The starting design was a helical minibinder of 65 residues, modelled against the flagellar operon protein TIGR03826 from Alicyclobacillus.

Target sequence: MAIANCRRCGKLYNRVGRDICPDCMKQEDEHLTAIRAYLRQHPLANIYEVSNGTGVPYDEIVQFLRDGRLLLRNNPNMVYPCDRCGTPTQSGRLCANCAKEMARELRPGQRPDGRDRNPGFYSKP

Starting design: NPLRGFPPAARPLLRRALRILERARRREISKSAAFRALWRLMPQAGTSEEFRMIQNMWEEVSEIN

This is the structural model for those sequences.
């Protein structure tokens, strides 16, 4: 059992999981519900339109998309910047190119052409 | 003229955005700097149409050779 300050509102709470208090978690769920309802009625809305239509702050909508908590159904207009290069992205923290570059850095033994077979040679006496 | 048809009050923000895109095309600023500058301008839009116009310019940075 640990007492912590909520990252969003600063209120002291008993932290058992997330870094925001239960009241802020409930508010996030209410915001996500409102956003999803709005997008059902306005399937091609951009982030500005969703923010104005729901009252949810612009930055919060971006964070929901980045964290994968808000998923899009064929909406080319809801885009946000890649964390690394700033290019327009629609899912995750990185665009496809930056994600590929990071994967290469984490697996230096894997060749760029996708070959992962060990060339080792085995022989018996 | 991408500013044609916008009211005079909207033109200063759109002109700033277009200038950033043009500087990136001339390689006076990096693509990364242009992405960040345009992203910072987008929430300042006073209408959905202004936002959409700046977002289009932001996406055009990706197409710079």

The binder met the target through its second and third helices and the loop between them. On helix 2, Phe35 lay against target residues Gly86, Thr87 and Pro88, Trp39 against Tyr58, Val62, Tyr80 and Pro81, and Pro43 against Tyr58. The loop backbone, from Ala45 to Thr47, formed hydrogen bonds to target Tyr48. Helix 3 began with Ser48, Phe51 and Arg52 around target Tyr48 and Glu49, then carried Gln55, Trp58, Glu59 and Ser62 across a surface that included target Val79, Thr87 and Pro88.

All structures were computed, and every effect on binding was judged from those predictions rather than measured. Each step made a mutation in the best design so far, termed the parent sequence.

## Step 1: W58T

In the computational screen, W58T was predicted to weaken binding. Trp58 on helix 3 had covered target Val79, Tyr80, Pro81 and Pro88, whereas the threonine variant could not be placed reliably. A small polar side chain probably could not span this largely hydrophobic patch. The mutation was not carried forward.

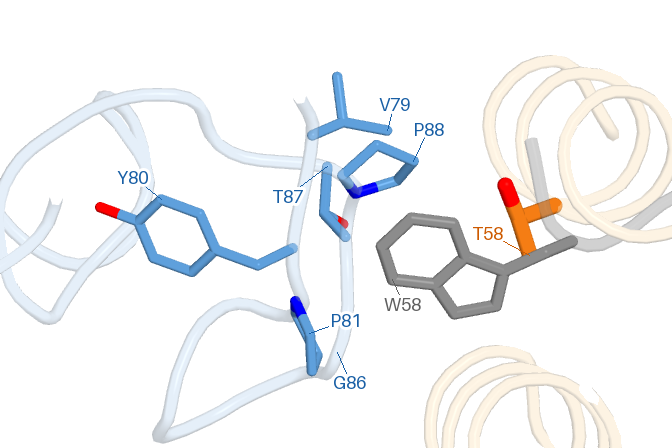
W58T, with the old side chain in gray, the new one in orange and target residues, including Val79, Tyr80, Pro81 and Pro88, in blue. In every panel, a dashed line is a polar contact in that particular model; the discussion ignores those that don't recur across predictions.

## Step 2: F35Y

Once F35Y was introduced, the binder was expected to hold the target about as before. The ring on helix 2 still rested on target Gly86, Thr87 and Pro88, and its hydroxyl added a hydrogen bond to Thr87. That bond may only have repaid the cost of removing the hydroxyl from water. The parent sequence kept Phe35.

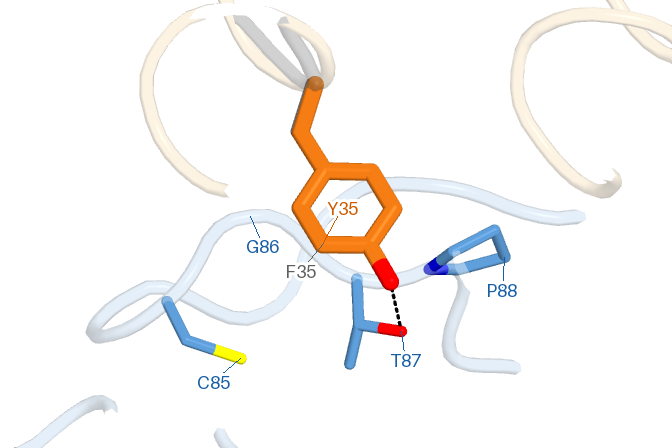
F35Y beside target Cys85, Gly86, Thr87 and Pro88.

## Step 3: R52L

According to the calculations, R52L appeared to compromise binding. Arg52 on helix 3 had formed a salt bridge with target Glu49, which leucine cannot make, and the variant had no dependable binding mode. Loss of the charge pairing was the likely cause, and arginine was retained.

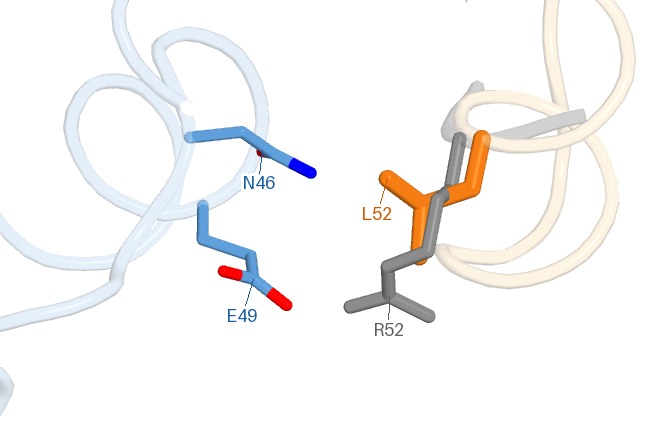
R52L near target Asn46 and Glu49.

## Step 4: W39V

For W39V, predicted affinity fell sharply. The indole on helix 2 had reached from target Tyr58 and Val62 to Tyr80 and Pro81. Valine was presumably too short to bridge these surfaces, and no convincing complex emerged. Trp39 stayed.

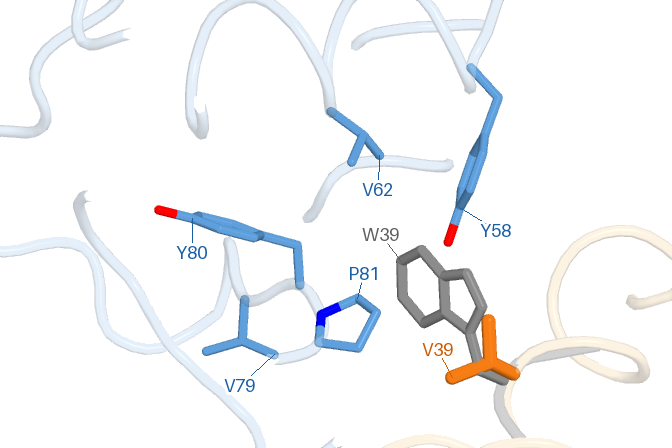
W39V laid onto the parent pose, with target Tyr58, Val62, Val79, Tyr80 and Pro81.

## Step 5: M42E

If tested, M42E would be expected to fall far behind the parent sequence. Met42 on helix 2 had only grazed target Tyr58, so direct contacts did not explain the size of the loss or the variant's uncertain placement. A charge in a partly buried site may have disturbed the binder's own packing. The mutation was discarded.

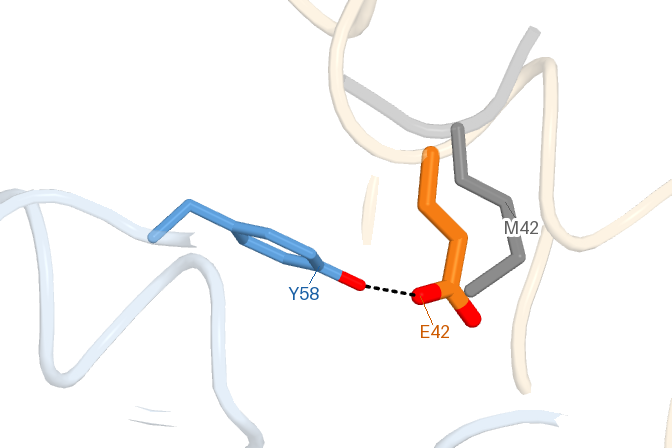
M42E next to target Tyr58.

## Step 6: A45V

Compared with the parent sequence, the binder carrying A45V showed a large loss of computed affinity. Ala45 in the loop had bonded to target Tyr48 through its backbone, but with valine the binder's position became unreliable. The branched side chain may have crowded the turn or shifted its backbone, and alanine was kept.

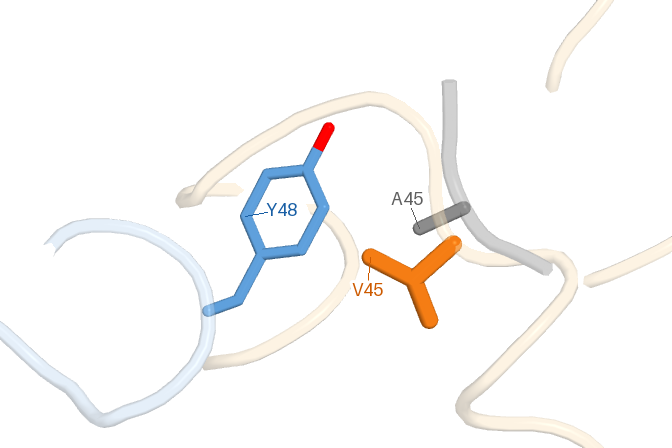
A45V next to target Tyr48.

## Step 7: W58I

The screen predicted that W58I would weaken binding. No trustworthy interface replaced the contacts of binder Trp58 with target Val79, Tyr80, Pro81 and Pro88. Together with W58T, this suggested that hydrophobicity alone was insufficient and that a broad ring mattered, although both replacements are also β-branched, which can strain a helix. The parent sequence was unchanged.

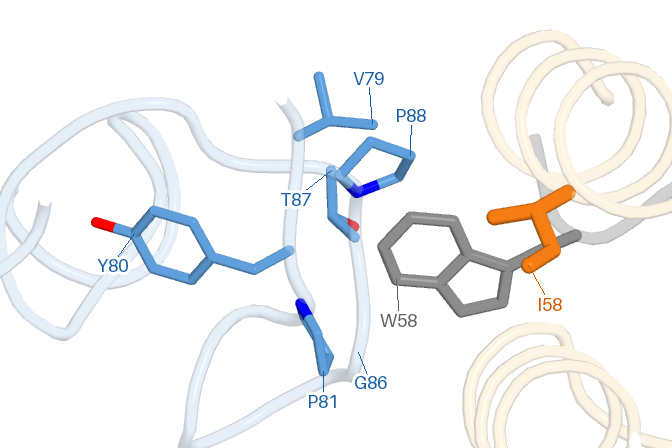
W58I with target Val79 to Pro81 and Gly86 to Pro88.

## Step 8: A45P

With A45P in place, the binder was modelled as binding far more loosely. The backbone bond from this loop position to target Tyr48 could no longer be assigned, because the complex was poorly defined. Proline removes the amide hydrogen and, like valine, restricts the backbone, so both results pointed to a loop dependent on a particular conformation. Ala45 again remained.

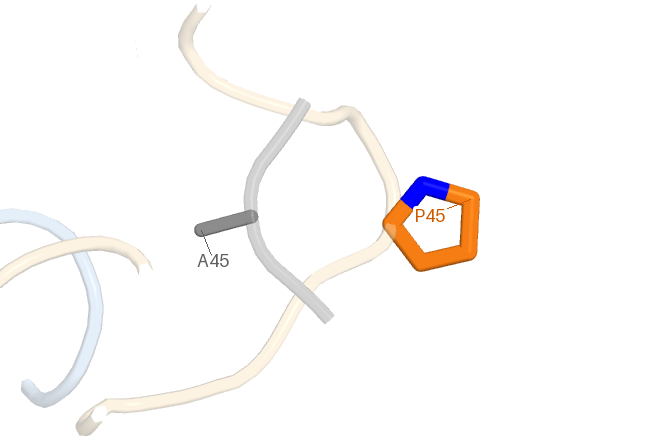
A45P laid onto the parent pose, with no target residue near enough to be drawn.

## Step 9: T47W

In the modelling, T47W appeared to compromise binding severely. Thr47 had also offered its loop backbone to target Tyr48, and the variant found no well-supported orientation. The bulky indole may not have fitted the turn, or the threonine hydroxyl may have been needed to cap helix 3. The mutation was dropped.

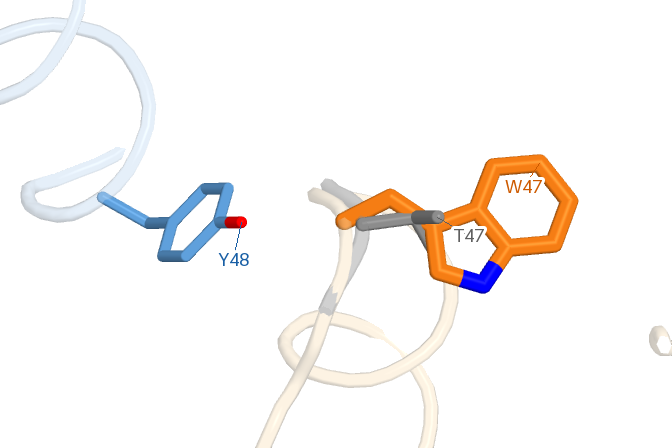
T47W laid onto the parent pose, beside target Tyr48.

## Step 10: Q55N

In the case of Q55N, computed affinity was greatly reduced. Gln55 on helix 3 had hydrogen-bonded to the backbone of target Asn77 while leaning on Val79, but the variant's contacts could not be established. Asparagine has the same amide on a chain one carbon shorter, so reach probably mattered. Glutamine was retained.

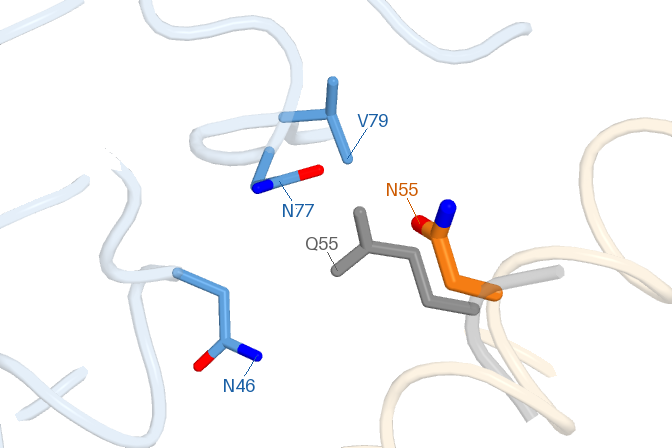
Q55N among target Asn46, Asn77 and Val79.

## Step 11: E59R

Were E59R tested, it would be expected to trail the parent sequence. Glu59 on helix 3 had lain against target Pro88 without forming a salt bridge, and the arginine variant could not be positioned with certainty. That contact offered little explanation, though reversing the charge may have upset the local electrostatics. Glu59 was kept.

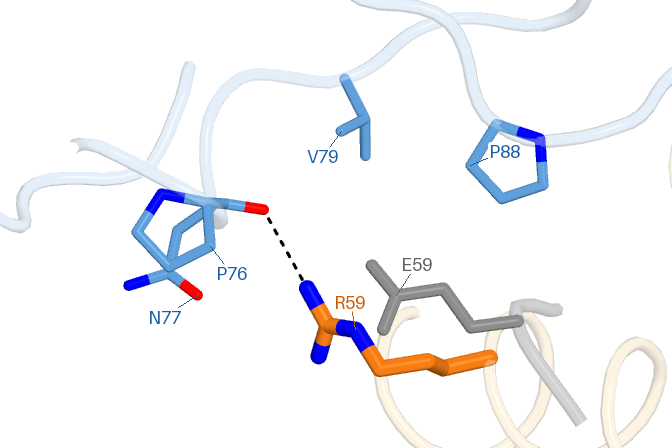
E59R near target Pro76, Asn77, Val79 and Pro88.

## Step 12: S48I

Relative to the parent sequence, S48I showed a steep loss of predicted affinity. Ser48, at the start of helix 3, had nestled against target Tyr48 and Glu49 and hydrogen-bonded to the latter. Isoleucine gave no credible complex, plausibly because it removed the hydroxyl and forced nonpolar bulk against a carboxylate. Serine stayed.

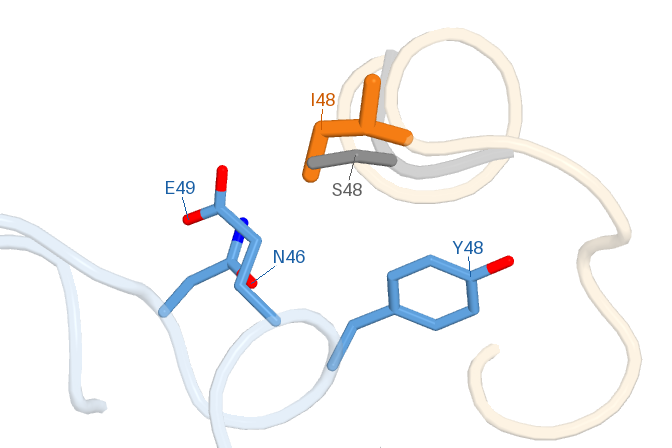
S48I with target Asn46, Tyr48 and Glu49.

## Step 13: P43R

In the screen, P43R was predicted to strengthen binding. Arginine preserved the contact of this helix 2 position with target Tyr58 and added a salt bridge to target Asp59. Elsewhere, binder Ser32 and Arg36 gained hydrogen bonds to the backbones of target Cys85 and Arg84, respectively. Binder Trp39 exchanged its contacts with target Tyr58 and Tyr80 for packing against Ile47, and binder Thr47 lost its bond to target Tyr48.

The new charge pair was a likely contributor, and removing proline may also have let helix 2 settle differently. This variant became the parent sequence.

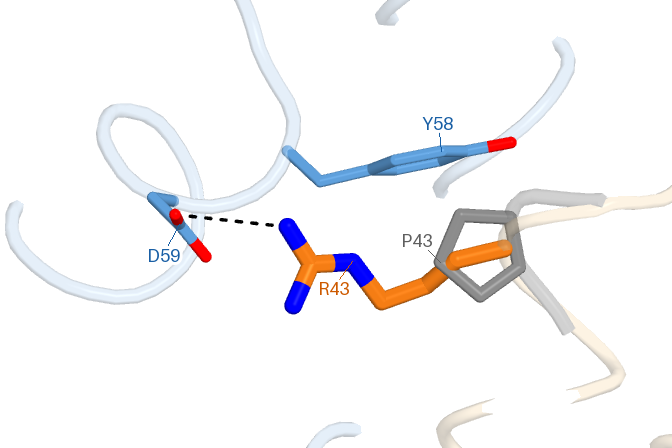
P43R beside target Tyr58 and Asp59.

## Step 14: W58Y

Once W58Y was added, the binder was predicted to bind more tightly. The tyrosine on helix 3 gave up target Tyr80 and Pro81 but stayed against Val79 and Pro88 and hydrogen-bonded to the Gly86 backbone. The model also gained contacts seen in the starting design: binder Trp39 with target Tyr80, binder Arg52 with target Glu49, and binder Ser62 with target Thr87.

Tyrosine apparently suited the site by combining a flat ring with a polar tip that could reach exposed backbone. The mutation joined P43R in the parent sequence.

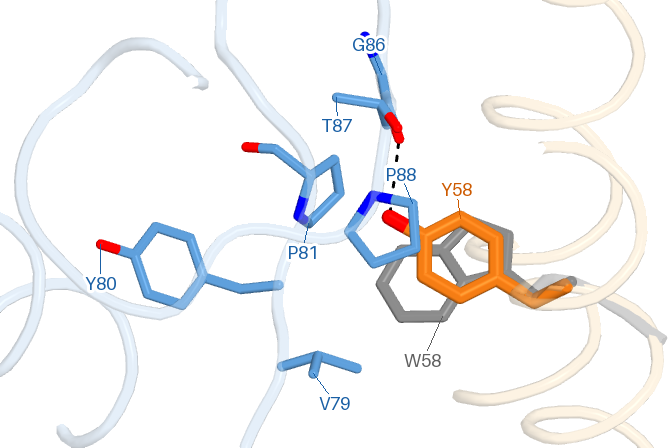
W58Y with target Val79 to Pro81 and Gly86 to Pro88.

## Step 15: Y58L

By the calculations, Y58L appeared to impair binding. Leucine only brushed target Pro88, losing the packing against Val79 and the bond to Gly86. Binder Trp39 left target Val62 and engaged Val79, Gly86 and Pro88, as though filling the vacancy. Binder Ser32 lost its bond to target Cys85, and binder Glu59 parted from target Pro88.

Since leucine favors helices, the result supported ring shape as a common explanation at this position. The parent sequence kept its tyrosine.

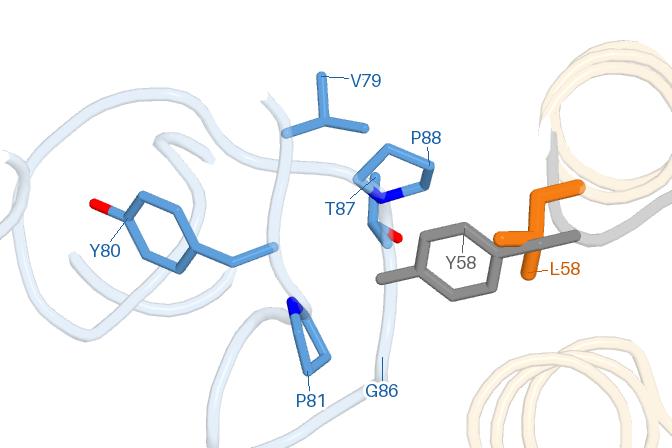
Y58L with target residues including Val79, Gly86 and Pro88.

## Step 16: F51W

For F51W, predicted affinity improved. Phe51 on helix 3 had contacted target Asn46, Tyr48 and Tyr58, and tryptophan maintained these contacts while extending to Ile47. The larger ring probably filled the site more completely, outweighing the loss of the hydrogen bond between binder Ser62 and target Thr87. The mutation was carried forward.

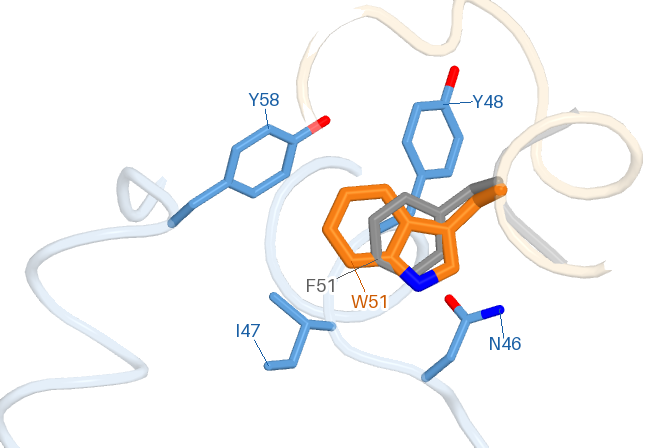
F51W among target Asn46, Ile47, Tyr48 and Tyr58.

## The resulting design

The best design was P43R+W58Y+F51W, which had a confidently modelled interface and was predicted to bind far better than the starting design.

Final sequence: NPLRGFPPAARPLLRRALRILERARRREISKSAAFRALWRLMRQAGTSEEWRMIQNMYEEVSEIN

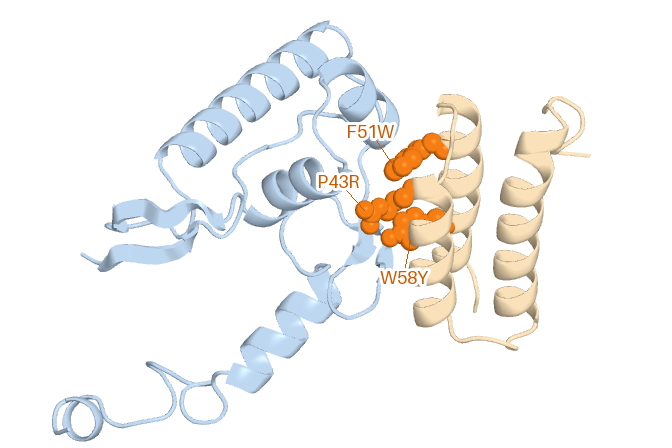
The whole final complex, with the target in pale blue, the binder in pale orange and the side chains of P43R+W58Y+F51W as orange spheres.

The predictions favored an interface built on aromatic binder residues: Trp39 against target Val62, Tyr80 and Pro81, Trp51 against target Asn46 to Tyr48 and Tyr58, and a tyrosine at binder position 58 that covered target Val79 and Pro88 while bonding to Gly86. Phenylalanine and tyrosine served about equally at binder position 35.

Around these rings, the models preferred polar side chains of suitable length and charge: Arg43 for target Asp59, a small Ser48 for target Glu49, and Gln55 for the backbone of target Asn77. Binder Ser32 and Arg36 added bonds to the target backbone but were never varied. Binder Met42, Arg52 and Glu59 were each preferred to the only replacement tried, although none was a principal contact in the final model.

The predictions argued against non-aromatic side chains at binder positions 39 and 58, a shorter amide at 55 and hydrophobic bulk at 48. They also favored keeping the binder's Ala45 to Thr47 loop free of larger or more rigid residues, probably so that its backbone could meet target Tyr48.